# Reading the interface of a minibinder against 6-carboxy-5,6,7,8-tetrahydropterin synthase

The starting design is a helical minibinder of 84 residues that rests its second and third helices, with nearby loops, against 6-carboxy-5,6,7,8-tetrahydropterin synthase from Clostridium. All structures and shifts in binding described here come from computation, not experiment.

Target sequence: MRTGYKFKFYLNARHVAIIDGRASNIHPHTWELLINVGAKEDYTISFGEVEKEVQAYLANYEGSFLNEKEEFKDINPTMESIGKVLIPYIKDIISKKEMKFISMEISENPTRTYVIEE

Starting design: GGELPIEEMSIEEAVEFLLSYSAAKVAPEEYLNFIVDRLKAGIDIEFILESFVYDAEEYLGEVSEEEAEERYEALQKIYDEYIQ

Predicted complex (target, then binder):
Amino acid sequence: MRTGYKFKFYLNARHVAIIDGRASNIHPHTWELLINVGAKEDYTISFGEVEKEVQAYLANYEGSFLNEKEEFKDINPTMESIGKVLIPYIKDIISKKEMKFISMEISENPTRTYVIEE
Amino acid sequence: GGELPIEEMSIEEAVEFLLSYSAAKVAPEEYLNFIVDRLKAGIDIEFILESFVYDAEEYLGEVSEEEAEERYEALQKIYDEYIQ
């Protein structure tokens, strides 16, 4: 039996994405992030600290135009690419709290979810 | 026939109204959960509306200011039911 936790976050931002060679208009999305972690058996986890640190990281992007952020200057900010940009920092936060990162899911609508697994 | 004023719609009717402007192929109950989850998370209704308007434009073509206001009213109705 495996046990762990799921943390859910939202990122509200605007972007332009290039699809099939065409740039979209600047438009908003609320991206839902679901972070799955395993926990070390012998430790009481401060969920609030994990939530605070991830929220503080996401605050760098909240309400922004992602295409103008340094991390996206050479990246087409699709849902998939956004997930890939965010995941290294989130994994670092999780690792420092002595939890094991299992996966991150990102979605912008109810029909599609991009999943990044370890 | 003619459409009901948003104020007179049931929640189900408001959800179906919003879903009719979306390319999502989901059941009304699933779309309601999608909306309610975002509202309960405290996401700004105007931000959600702007996103829904954009999605409608991609699916149906240009949305008038009048249509956007109707979508806002439907969203507000769901907010009033589930958040207050």
């Amino acid at each position: 039996m495996r046990t762990g936790y799921k943390f859910k976050f939202y990122l509200n931002a605007r972007h332009v994405a290039i699809i099939d060679g065409r740039a979209s208009n600047i438009h908003p999305h609320t991206w839902e992030l679901l972070i799955n972690v395993g926990a070390k058996e012998d430790y009481t986890i401060s969920f609030g600290e994990v939530e605070k640190e991830v929220q503080a990281y996401l605050a760098n992007y909240e309400g922004s135009f992602l295409n103008e952020k340094e991390e996206f200057k050479d990246i087409n900010p699709t849902m998939e690419s956004i997930g890939k940009v965010l995941i290294p920092y989130i994994k670092d936060i999780i690792s420092k709290k002595e939890m094991k990162f299992i996966s991150m899911e990102i979605s912008e609508n109810p029909t599609r979810t991009y999943v990044i697994e370890e | 026939g003619g459409e009901l004023p948003i104020e007179e719609m049931s929640i189900e009717e408001a959800v179906e109204f919003l879903l009719s402007y979306s390319a999502a192929k989901v059941a009304p109950e699933e779309y309601l959960n999608f909306i309610v989850d975002r509202l309960k998370a405290g996401i700004d209704i105007e931000f959600i509306l702007e996103s829904f308007v954009y999605d409608a434009e991609e699916y149906l073509g240009e949305v008038s200011e009048e249509e956007a206001e109707e979508r806002y009213e439907a969203l507000q109705k769901i907010y009033d039911e589930y958040i207050q």

On the binder's helix 2, Tyr31 meets target Pro110, Phe34 meets target Asn109 and Pro110, Arg38 lies against target Tyr10 and Thr30, and Ala41 touches the same tyrosine. In the binder's loops, Val26 reaches target Pro110 and Thr111, and Ile43 reaches target Tyr10 and Asn12. On helix 3, Phe47 sits among target Asn12, Ala13, Pro28 and His29, Glu50 forms a salt bridge with target Arg14, and Tyr54 leans on target His27.

Each variant is built from the best design so far and compared with it.

## Helix 2 and the adjoining loop

What happens when binder phenylalanine 34 goes to proline and isoleucine 43 to arginine?

Prediction: The modelled interface deteriorates sharply. The variant cannot be placed reliably, so its new contacts are unknown. Proline removes the ring that met target Asn109 and Pro110 and may distort helix 2, while arginine brings a long, charged side chain to the spot beside target Tyr10. Either could be responsible.

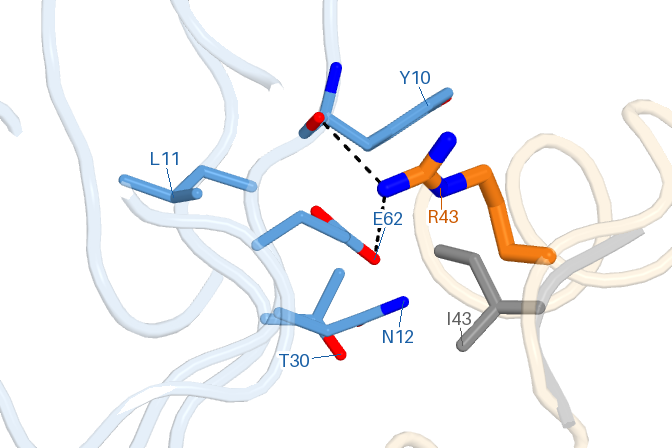
Binder isoleucine 43 to arginine, with the old side chain gray, the new one orange, and target residues including Tyr10, Asn12 and Thr30 blue. Throughout, dashed lines are the polar contacts of just the one model drawn; the discussion ignores those that don't recur across predictions.

How does the binder fare with aspartate 37 to asparagine and arginine 38 to leucine?

Prediction: Predicted binding is greatly reduced, and no dependable pose emerges. Binder Asp37 only grazed target Lys8 and Tyr10, whereas Arg38 lay against target Tyr10 and Thr30. Losing arginine's reach and polar tip seems the likelier cause, though the swaps are not separated.

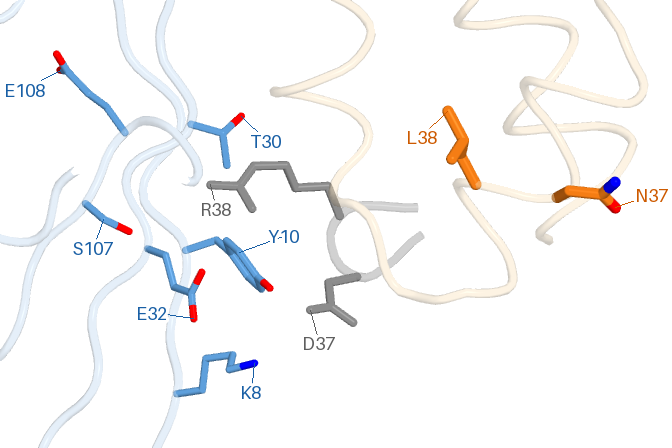
Binder arginine 38 to leucine and aspartate 37 to asparagine, laid onto the earlier pose near target Lys8, Tyr10, Thr30 and Glu32.

## The aromatic side chains

What follows from changing binder alanine 24 to asparagine and phenylalanine 47 to methionine?

Prediction: The pair is predicted to weaken binding, and the binder's placement becomes uncertain. Binder Ala24 hardly reached target Thr111, but Phe47 occupied the patch around target Asn12 and Pro28. A flexible methionine may cover that surface less well than a flat ring.

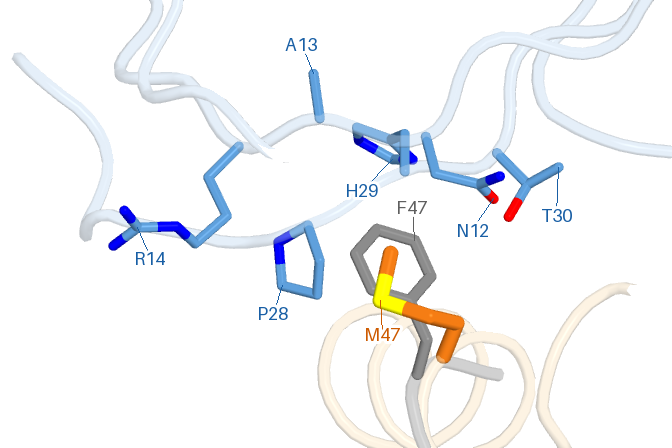
Binder phenylalanine 47 to methionine beside target Asn12, Ala13, Pro28 and His29.

What about binder phenylalanine 47 to isoleucine, with tyrosine 54 to serine?

Prediction: Predicted affinity is lower. Binder Ile47 merely brushes target Asn12 and Thr30, giving up the ring's broad contact, while Ser54 still touches target His27. This points toward position 47, where a short, branched side chain appears to lack reach, although the smaller serine may contribute.

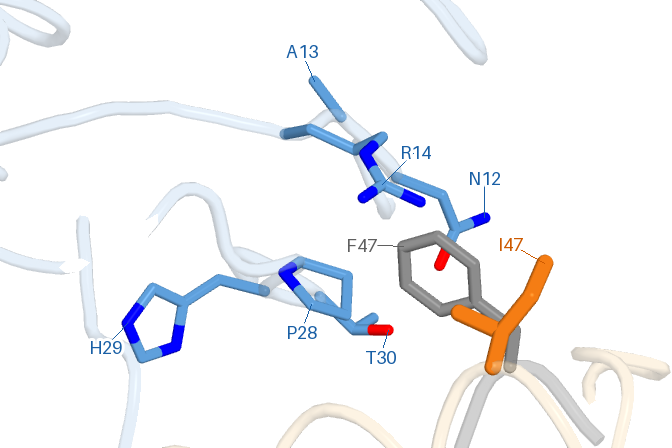
Binder phenylalanine 47 to isoleucine near target Asn12, Pro28 and Thr30.

What comes of swapping binder phenylalanine 34 to valine, aspartate 37 to phenylalanine and tyrosine 54 to leucine?

Prediction: Predicted binding falls steeply, with no trustworthy pose to inspect. The rings that met target Pro110 and His27 both disappear, and a bulky one arrives at a position that scarcely touched the target. The loss cannot be assigned to any single swap.

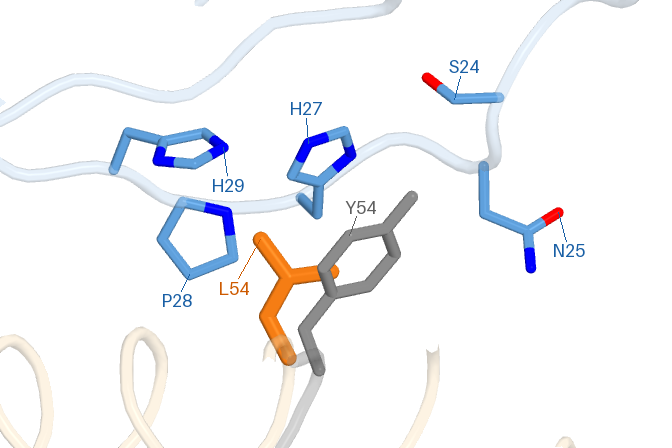
Binder tyrosine 54 to leucine near target Asn25, His27 and Pro28.

How does the binder respond to phenylalanine 47 to tryptophan and tyrosine 72 to lysine?

Prediction: The modelled interface improves, and both swaps are carried forward. Binder Trp47 keeps contact with target Asn12, Ala13 and Pro28, extends to Arg14, and hydrogen bonds to target Thr30 and the backbone of His29. Binder Ala24 also settles against target Pro110. Position 72 has no lasting target contact before or after, so tryptophan's larger ring system, with its hydrogen bond donor, is the plausible but unproven source of the gain.

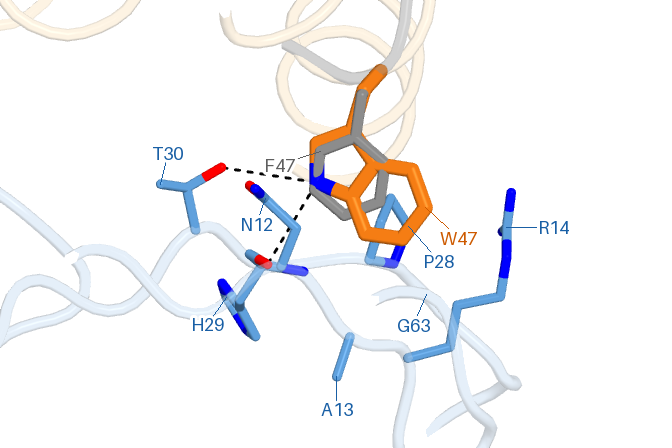
Binder phenylalanine 47 to tryptophan among target Asn12, Ala13, Arg14, Pro28, His29 and Thr30.

## The scaffold and the loop facing target Pro110

What is the effect of binder glycine 2 to isoleucine and alanine 68 to isoleucine?

Prediction: Predicted affinity is much lower. Neither position holds a target contact in either form, yet the interface shifts: binder Ala24 and Val26 leave target Pro110, while binder Glu30 meets it and Asp55 meets target Asn109. The added bulk may alter the fold or its seating, but the contacts give no direct explanation.

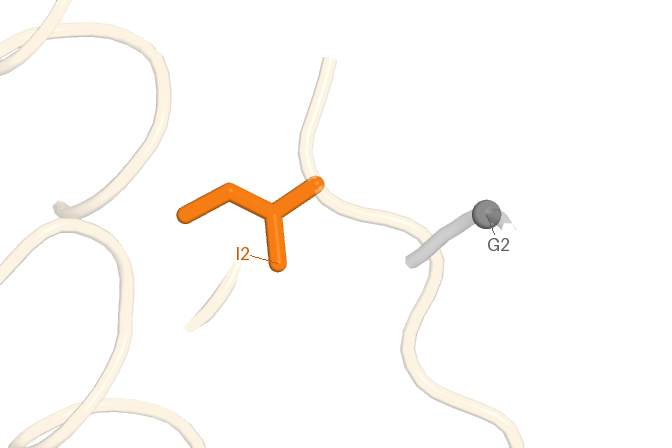
Binder glycine 2 to isoleucine, with the old binder laid onto the new pose and no target residue near enough to draw.

Suppose binder glycine 2 goes to isoleucine, valine 15 to alanine and alanine 24 to leucine. What results?

Prediction: These swaps are predicted to weaken binding severely. Binder Leu24 lacks the contact alanine made with target Pro110, and Val26 loses its own. Binder Glu30 reaches that proline and Glu58 forms a salt bridge with target Arg112, evidently without compensating. Positions 2 and 15 stay off the target. Ile2, shared with the previous variant, is a suspect but is never tested alone.

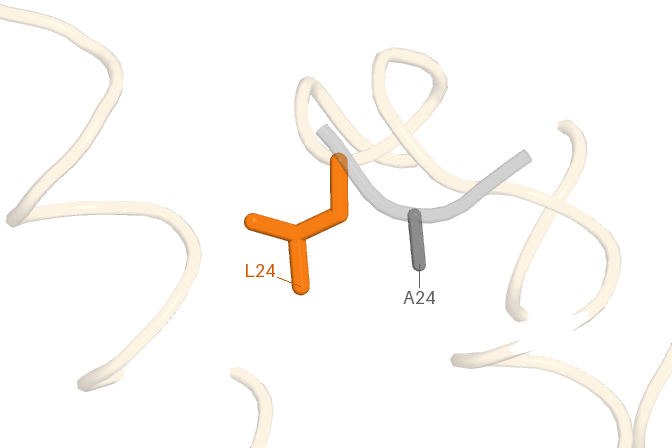
Binder alanine 24 to leucine, with the old binder overlaid on the new pose and no target residue within drawing range.

## Around target Asn12 and Arg14

What do binder isoleucine 43 to threonine and leucine 75 to isoleucine do together?

Prediction: Predicted binding is reduced. Binder Thr43 trades isoleucine's packing against target Tyr10, Asn12 and Thr30 for a hydrogen bond to Asn12, while position 75 remains off the interface. Binder Trp47 loses its hydrogen bond to target Thr30, and binder Asp37 comes close to target Glu32, another negative charge. These costs may outweigh the new bond.

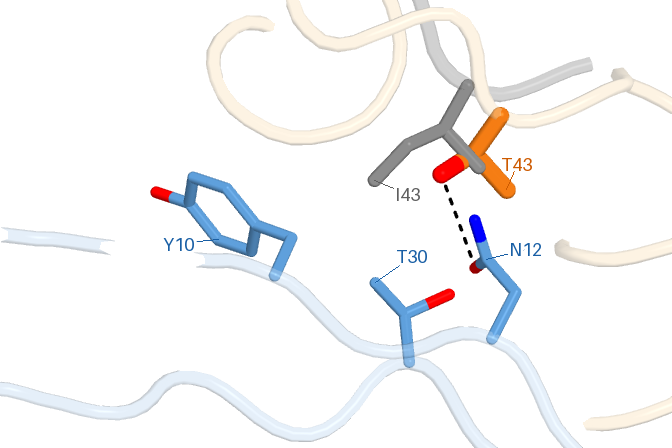
Binder isoleucine 43 to threonine beside target Tyr10, Asn12 and Thr30.

Where do glutamate 30 to glutamine and glutamate 50 to aspartate leave the binder?

Prediction: The modelled interface deteriorates. Binder Asp50 still touches target Pro28 but makes no salt bridge to Arg14, probably because it is a carbon shorter than glutamate. Binder Gln30 sits more fully on target Pro110 as Ala24 and Val26 leave it, so the salt bridge may not be the whole story.

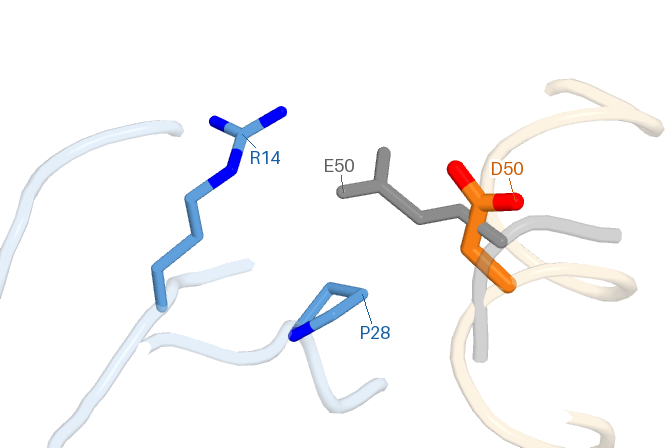
Binder glutamate 50 to aspartate with target Arg14 and Pro28.

## Helix 2 and its flanks

What happens with binder alanine 24 to leucine and glutamate 30 to threonine?

Prediction: Predicted affinity is higher, and both swaps join the best design so far. Binder Leu24 spans target Asn109 and Pro110, where alanine met only the proline. Binder Thr30 rests on that proline, which glutamate only skimmed, although Val26 loses contact with it. Nonpolar surface around the proline ring plausibly helps. Leu24 made no steady contact alongside Ile2 and Ala15, so its value appears to depend on context.

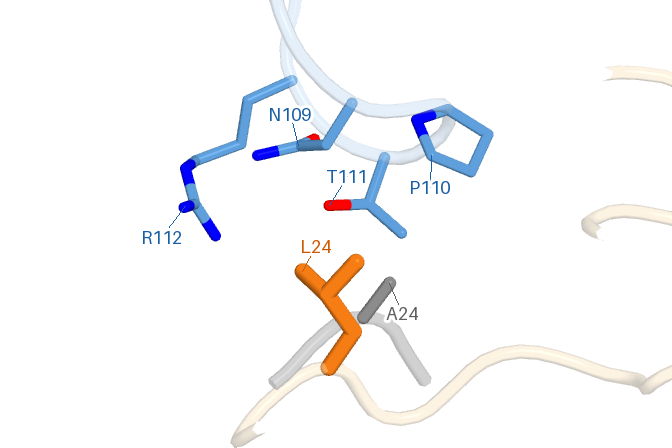
Binder alanine 24 to leucine near target Asn109, Pro110, Thr111 and Arg112.

How do binder serine 22 to threonine and isoleucine 43 to threonine play out?

Prediction: This variant is expected to bind more weakly. Position 22 makes no steady target contact either way. Binder Thr43 touches and hydrogen bonds to target Asn12 but gives up Tyr10 and Thr30, and binder Asp37 again approaches target Glu32, suggesting a recurring repulsion.

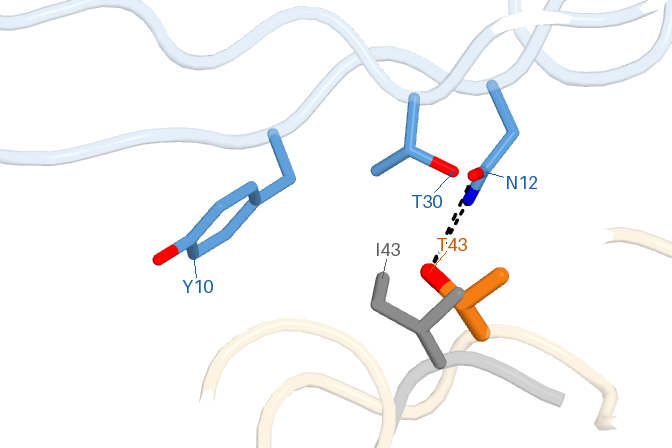
Binder isoleucine 43 to threonine, shown with target Tyr10, Asn12 and Thr30.

What if binder arginine 38 goes to methionine and alanine 41 to valine?

Prediction: The modelled interface deteriorates markedly. Binder Met38 still lies against target Tyr10 and Thr30, but lacks the hydrogen bond that arginine makes to the Thr30 backbone in the best design so far. Binder Val41 stays on target Tyr10, while nearby Ile43 loses target Asn12 and Thr30. The missing bond, crowding by valine, or both could account for the drop.

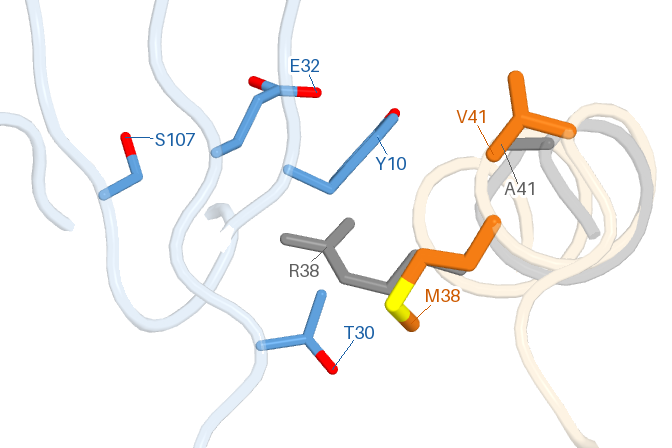
Binder arginine 38 to methionine and alanine 41 to valine near target Tyr10, Thr30 and Glu32.

## The loops and neighbouring helices

What is the result of binder isoleucine 43 to threonine with serine 64 to threonine?

Prediction: Predicted binding is essentially unchanged, and neither swap is kept. Binder Thr43 again exchanges wider packing for a hydrogen bond to target Asn12, and position 64 stays clear of the target. Binder Asp37 nears target Glu32, while binder Ser51 gains packing against target Pro28. Gains and costs may roughly cancel.

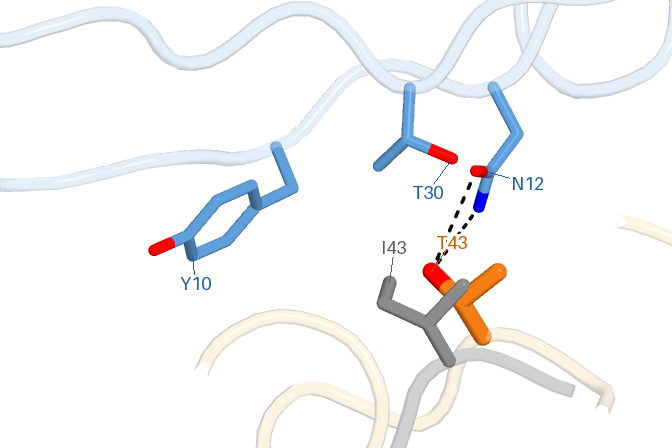
Binder isoleucine 43 to threonine next to target Tyr10, Asn12 and Thr30.

How does the binder take leucine 24 to tyrosine, serine 51 to tyrosine and glutamate 58 to threonine?

Prediction: Predicted affinity is far lower. Binder Tyr24 keeps leucine's contacts with target Asn109 and Pro110. Binder Tyr51 abandons serine's hydrogen bond to the backbone of target Pro28, instead touching His29 and bonding to the backbone of Glu108. Binder Thr58 loses glutamate's hydrogen bond to target Asn25. Bulk at 51 and shorter reach at 58 are reasonable suspects.

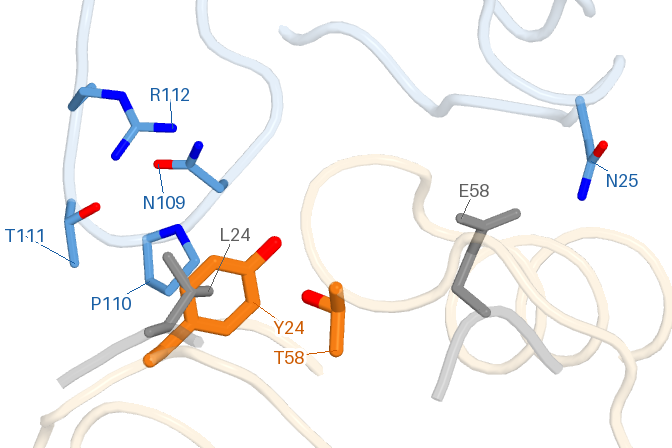
Binder leucine 24 to tyrosine and glutamate 58 to threonine with target Asn25, Asn109 and Pro110.

What follows from binder lysine 25 to glutamate, aspartate 37 to proline and isoleucine 43 to threonine?

Prediction: The combination is predicted to strengthen binding, and all three swaps are kept. Binder Thr43 again hydrogen bonds to target Asn12 and Ser51 settles against target Pro28, though Leu24 lets go of target Asn109. Position 25 stays off the target, and binder Pro37 only grazes target Tyr10. Unlike the other Thr43 variants, this one has no acid at 37 to approach target Glu32. That may let the hydrogen bond pay off, but proline could also reshape the helix, and no swap is isolated.

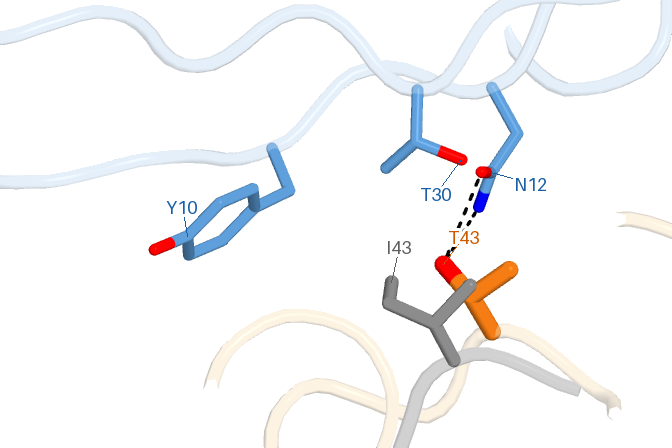
Binder isoleucine 43 to threonine alongside target Tyr10, Asn12 and Thr30.

## The whole interface

That last variant is the best overall, with predicted binding far stronger than at the start. It carries alanine 24 to leucine, lysine 25 to glutamate, glutamate 30 to threonine, aspartate 37 to proline, isoleucine 43 to threonine, phenylalanine 47 to tryptophan and tyrosine 72 to lysine.

Final design: GGELPIEEMSIEEAVEFLLSYSALEVAPETYLNFIVPRLKAGTDIEWILESFVYDAEEYLGEVSEEEAEERKEALQKIYDEYIQ

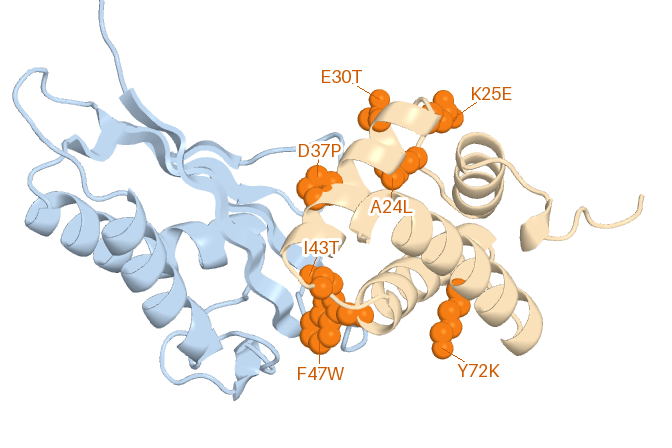
The final complex, with the target pale blue, the binder pale orange and side chains that differ from the start as orange spheres.

On binder helix 3, the predictions favor a large aromatic that can hydrogen bond at 47, where tryptophan covers target Asn12, Ala13, Arg14 and Pro28. They also favor a glutamate at 50, long enough to reach target Arg14, a small serine at 51 for the backbone of target Pro28, and a retained tyrosine at 54 against target His27.

On helix 2 and its loops, they favor nonpolar cover for target Pro110 from binder Phe34 and Leu24, an arginine at 38 that both lies on target Tyr10 and bonds to the backbone of Thr30, and a small alanine at 41. Threonine at 43 supplies a hydrogen bond to target Asn12, but comes out ahead only in the variant that also replaces binder Asp37 and Lys25.

Because the swaps come in groups, the cautions are inferences. The predictions argue against aliphatic replacements at binder positions 34, 38 and 47, a shorter acid at 50, bulk at 51, a negative charge close to target Glu32, and assuming that swaps away from the interface are harmless.